Student: The target is a metagenomic protein containing a transcription regulator TrmB N-terminal domain: MSELAFKALDILTDGEDELWVAHIIFDGQAKHTGDIQKIMKNDTGVSYDAVQRILKRLVSKNIVYRVIQGIYAPNLKMLLPKMIELLEAEGAPDLPRPDGQTDTAREEKTQSHKGG

The starting design is a 69-residue minibinder: MSDVREEFRELLRKIKRKLSKNPPDGEDLREILRLLEQIKEILEENGASPEAIEVVAFLIKQFRKAIEQ

A model of the two together, with the target as the first chain:
């Protein structure tokens, strides 16, 4: 899975555990509830019950959807617009532009004030 | 004057339009795949960041899987 796809999931999810569950599904490691629960317990120690709550949250956010009982799949309809936003932000500056332009305009975007 | 950035944005706009339609059909999915492949080619030929190219490649793989089901 690409780093930008992982970053897109990070933006869409809330917290590290939710991100990990989404990653398991999008990477294709597992799709059945029990298999997702086993991977999460083994890798992070997160309880089976917590994974079920995470899956419900991912479904309510339309990040994943239930294919059938106990099986989840990536929701490309939700993910694609978000990844397109990222492509516009990062891909357009990488492409050639008409002569006479500089890249000083992006300094405004990288300036941030945390805690604000 | 031909602007690669404008072509890139136009292709993205077309994809956004198809996704905003409530039921994208199999034909819509194949068209999105074609547009993504064109975007990937533009990014590769113009030296775009590896991250941008990998995002598009990931999306292409996901749409191919969805179409072939």

How does it sit?

Tutor: Its three helices cover a largely hydrophobic surface. On the first, Phe8 and Leu12 meet the target's Ile84 to Leu95 stretch, while Arg5 hydrogen-bonds to the backbone of target Ala92. The second touches target Leu95, and the third lies against target Leu4, Phe26, Leu80 and Met83. All structures and binding outcomes here are computed predictions, not measurements.

Student: With the best design so far as our template, what about aspartate in place of Ala48 and leucine in place of Ala52?

Tutor: Predicted binding is essentially unchanged. The alanines only graze the target, as do their replacements near target Leu95. The binder shifts, and its Val4 and Ile42 lose that leucine. The template stays.

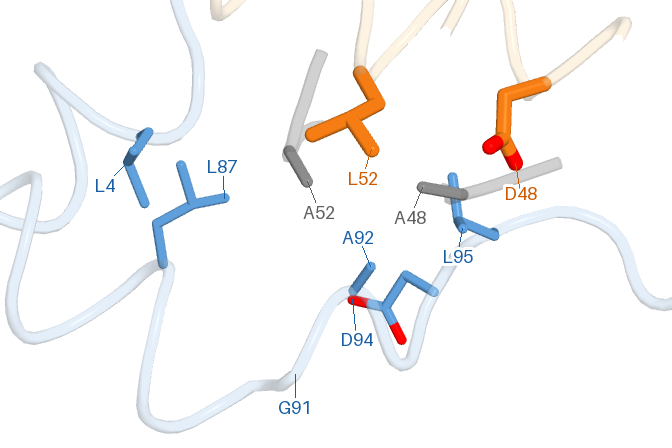
Aspartate in place of Ala48 and leucine in place of Ala52, old side chains gray and new orange, near target Leu87, Asp94 and Leu95 in blue. These views use one predicted model apiece and draw its polar contacts as dashes; the text follows the consensus of the predictions, so the two can differ.

Student: And tyrosine in place of Val4, with valine in place of Phe58?

Tutor: This variant ranks about level and is not kept. Val4 touches target Leu95, and Phe58 meets target Ala5, Phe26 and Met83, but their replacements cannot be placed reliably.

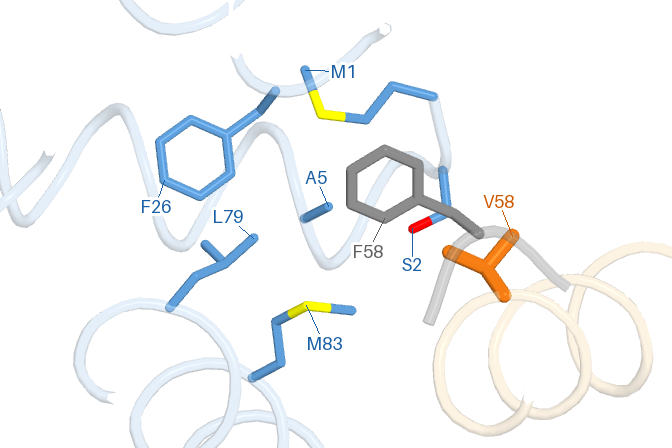
Valine in place of Phe58, near target Ala5, Phe26 and Met83.

Student: What about leucine in place of both Val4 and Phe8?

Tutor: That is expected to hurt. The Phe8 ring lies across target Leu87, Gly91, Ala92 and Leu95. Leucine may cover that patch less well, though the variant's structure is uncertain and neither substitution is isolated.

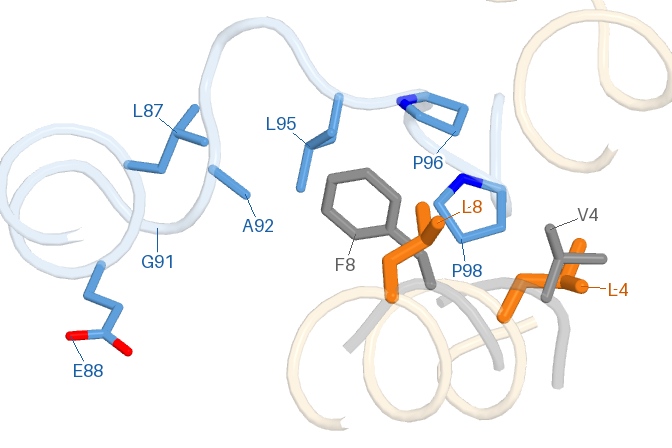
Leucine in place of Val4 and Phe8, near target Leu87, Ala92 and Leu95.

Student: How does isoleucine in place of Leu19 fare?

Tutor: It ranks better and becomes the template. This first-helix position keeps target Leu80 and Pro81 and adds Lys77, while binder Ile32 now reaches Leu80 too. Branching nearer the backbone may fit this spot more snugly.

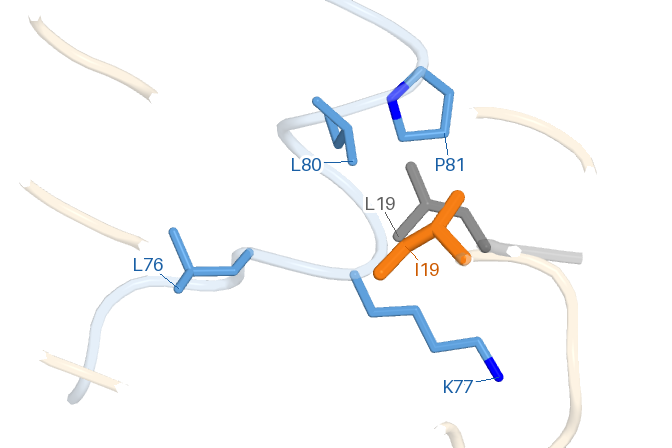
Isoleucine in place of Leu19, near target Lys77, Leu80 and Pro81, with the old binder overlaid on the new pose.

Student: And methionine in place of Ile32?

Tutor: Predicted binding is reduced. Ile32 rests against target Leu80 from the second helix. A longer, more flexible chain might hold that contact poorly, but no dependable structure confirms it.

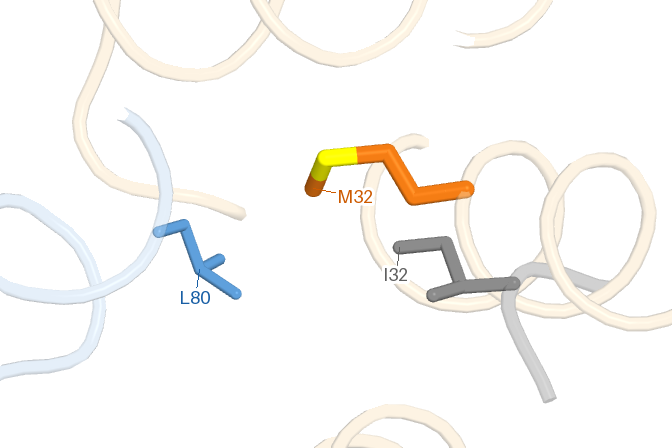
Methionine in place of Ile32, near target Leu80.

Student: What of serine in place of Asp3, with tryptophan in place of Phe58?

Tutor: The calculation disfavors the pair. In the template, Asp3 touches target Pro98, and Phe58 nestles among target residues including Leu4, Leu9, Phe26 and Met83. The new arrangement is unclear, and the blame cannot be divided.

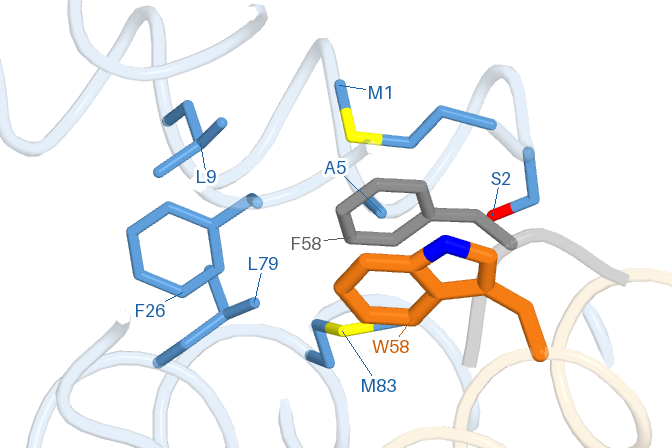
Tryptophan in place of Phe58, near target Leu9, Phe26 and Met83.

Student: How about isoleucine in place of Glu51 and tyrosine in place of Ala52?

Tutor: This variant is predicted to bind more tightly, and both substitutions carry forward. Early in the third helix, Glu51 sits near the like-charged target Glu90, whereas isoleucine leans on target Lys7. Tyrosine reaches much farther than alanine, covering target Leu87, Gly91 and Asp94 and hydrogen-bonding to Glu90. Relieved repulsion and added packing could both contribute.

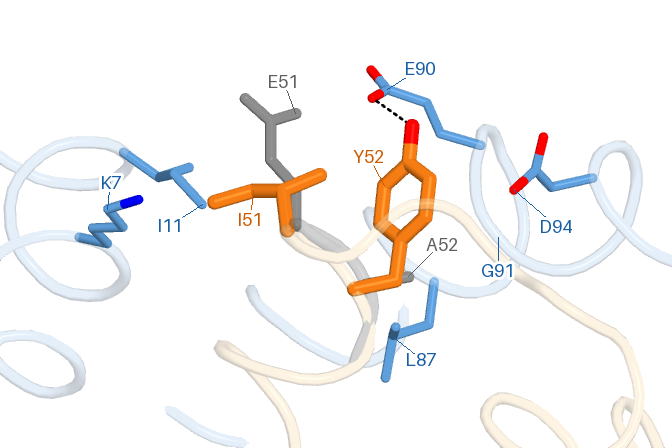
Isoleucine in place of Glu51 and tyrosine in place of Ala52, near target Lys7, Leu87 and Glu90.

Student: And tyrosine in place of Arg5, with tryptophan in place of Phe58?

Tutor: It ranks far worse. Arg5 hydrogen-bonds to the backbone of target Ala92, Pro93 and Leu95, while tyrosine merely rests against target Arg97 and Pro98. Position 58 leaves target Phe26 for Leu79 and Met83, the binder shifts, and its Phe8 loses target Leu87 and Gly91.

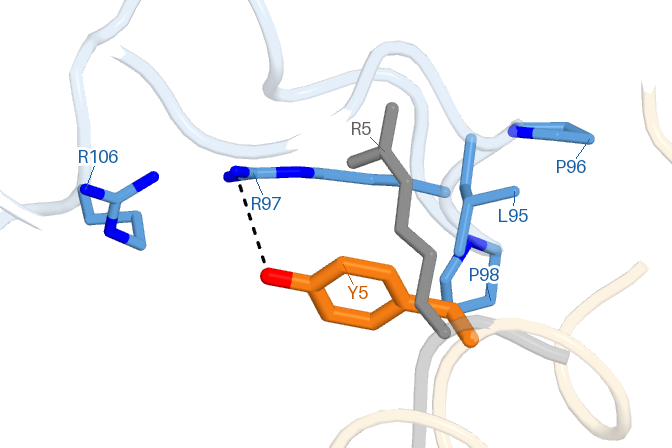
Tyrosine in place of Arg5, near target Arg97 and Pro98, with the old binder overlaid on the new pose.

Student: What about isoleucine in place of Val55 and phenylalanine in place of Leu59?

Tutor: Predicted binding hardly moves, so the template stands. Position 55 keeps target Met83 and adds Ile11, while position 59 still meets target Leu79, Leu80 and Met83. The extra bulk brings no evident benefit.

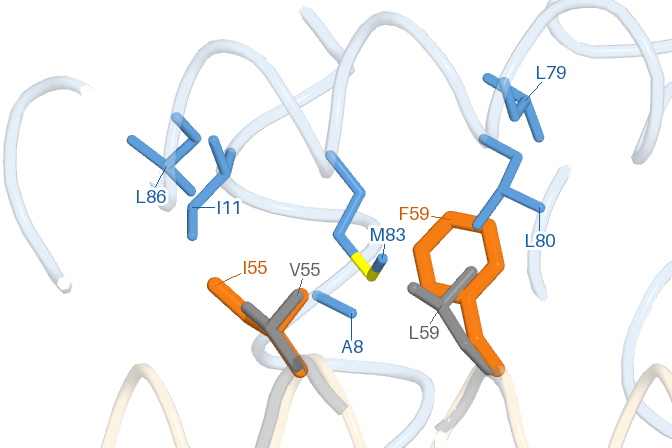
Isoleucine in place of Val55 and phenylalanine in place of Leu59, near target Ile11, Leu80 and Met83.

Student: And leucine in place of Phe8, with valine in place of Leu36?

Tutor: Predicted binding is greatly reduced. Leu36, on the second helix, only brushes target Leu80, so losing the Phe8 ring seems the likelier cause. However, the variant's placement is unreliable, and valine could also disturb the binder's own helix.

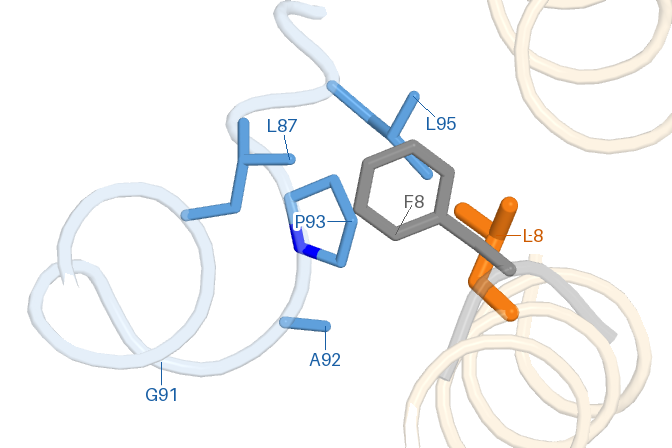
Leucine in place of Phe8, near target Leu87, Gly91 and Leu95.

Student: What does tyrosine in place of Arg5 do alone?

Tutor: It is expected to hurt, though less than when paired with tryptophan. Tyrosine touches target Ala92 and Arg97 but loses the backbone hydrogen bonds. Arginine can donate to several carbonyls at once, which apparently outweighs its proximity to the positive target Arg97.

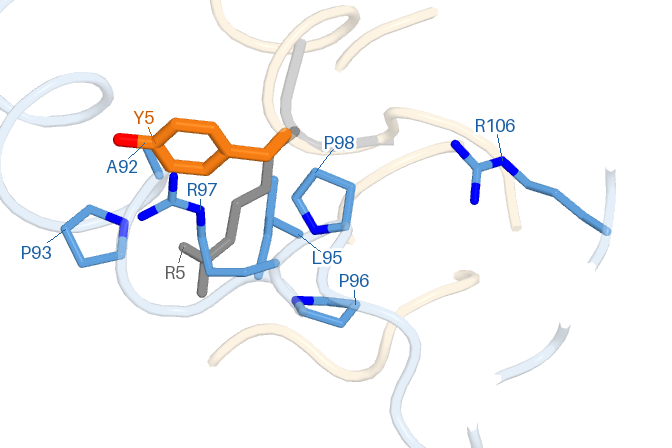
Tyrosine in place of Arg5, near target Ala92, Pro93 and Arg97.

Student: How about alanine in place of Phe8 and asparagine in place of Ser49?

Tutor: The calculation strongly disfavors them. The new contacts are uncertain, but alanine removes the ring, and asparagine may disrupt the hydrogen bonds from Ser49, in a binder loop, to target Asp94. Either could matter.

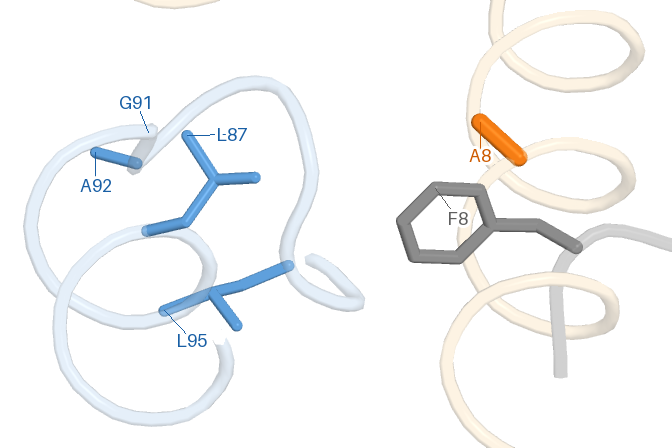
Alanine in place of Phe8, near target Leu87, Ala92 and Leu95.

Student: And glycine in place of Val55, with methionine in place of Leu59?

Tutor: Predicted binding is improved, making this the template. Glycine largely gives up valine's contact with target Met83. Methionine keeps target Leu80 and Met83, trading Leu79 for Ile84 and Leu87. Binder Ile51 and Tyr52 gain target Leu4, although Ile15, Ile19 and Ile32 lose target Leu80. Glycine usually destabilizes helices, but here the pair may let the third helix settle differently.

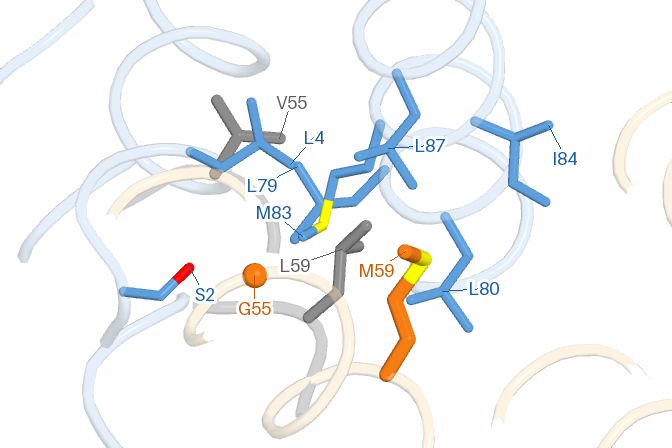
Glycine in place of Val55 and methionine in place of Leu59, near target Leu4, Met83 and Leu87.

Student: What of proline in place of Val4?

Tutor: It ranks about the same and is not adopted. Both residues just skim target Leu95 and Pro96, and proline is often tolerated at the start of a helix.

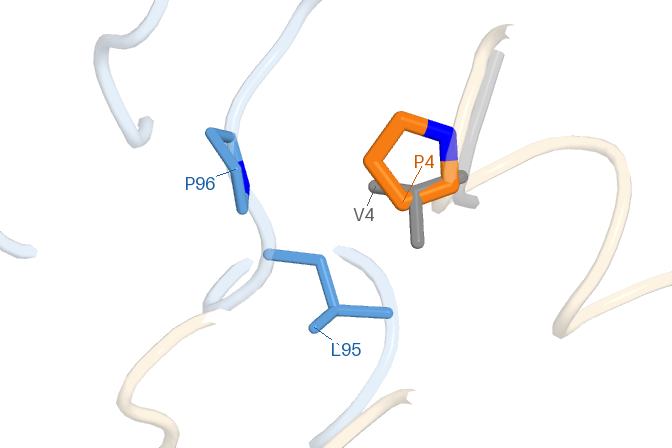
Proline in place of Val4, near target Leu95 and Pro96.

Student: And arginine in place of Leu12?

Tutor: That variant is predicted to bind more weakly. Arginine keeps target Ile84 and forms a salt bridge with Glu88, but loses Leu87, and binder Arg5 loses its hydrogen bond to target Ala92. The charge pair seemingly cannot repay those losses.

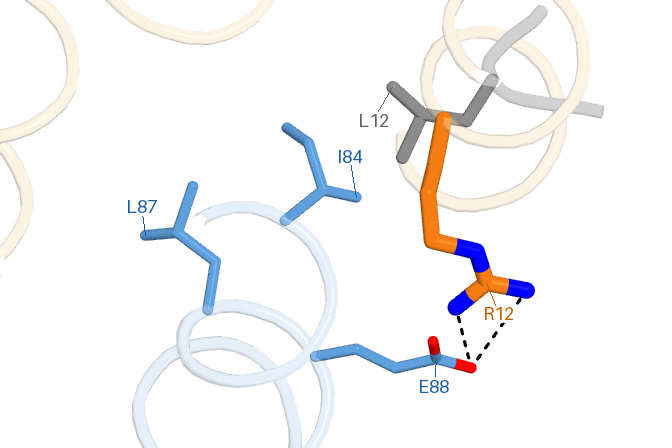
Arginine in place of Leu12, near target Ile84, Leu87 and Glu88.

Student: What does tryptophan in place of Phe58 do alone?

Tutor: It is expected to help, and it is kept. The larger ring retains target Met1, Ser2, Ala5, Leu79 and Met83 and adds Leu76. The earlier tryptophan variants carry a second substitution and lack Gly55 and Met59, so context may explain the difference.

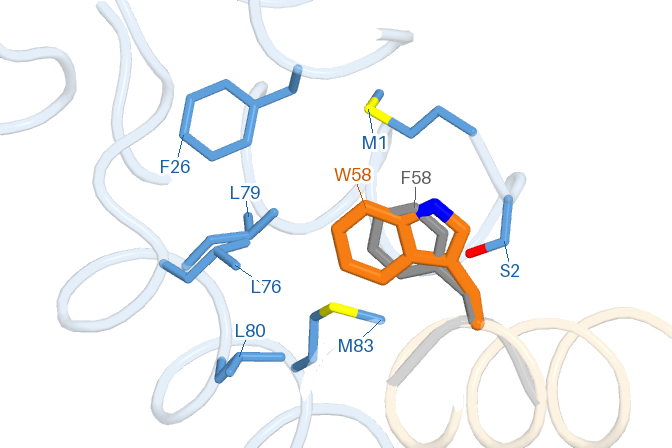
Tryptophan in place of Phe58, near target Leu76, Leu79 and Met83, with the old binder overlaid on the new pose.

Student: Which design is best overall?

Tutor: The one carrying Ile19, Ile51, Tyr52, Gly55, Trp58 and Met59, which ranks far better than the start and has a confidently predicted interface: MSDVREEFRELLRKIKRKISKNPPDGEDLREILRLLEQIKEILEENGASPIYIEGVAWMIKQFRKAIEQ

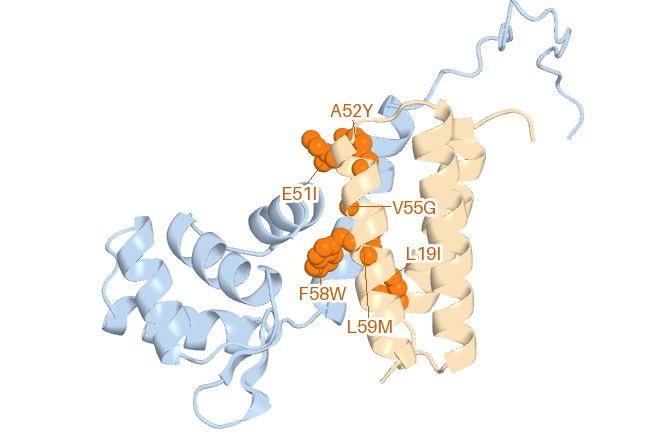
The final complex, target pale blue and binder pale orange, with side chains that differ from the start as orange spheres.

Student: What does this target want from a binder?

Tutor: On the first helix, the predictions favor arginine at 5 to bond with the target's backbone, phenylalanine at 8 over target Gly91, leucine at 12 against target Leu87, and isoleucine at 19. On the third, they favor uncharged Ile51 together with Tyr52 beside target Glu90, tiny Gly55 together with flexible Met59, and, in that setting, a large ring at 58.

They argue against shrinking Phe8, although that always comes with another substitution, and against tyrosine at 5, arginine at 12 or methionine at 32. Overall, they favor well-fitted hydrophobic packing along the target's Leu76 to Leu95 stretch, with the backbone hydrogen bonds preserved.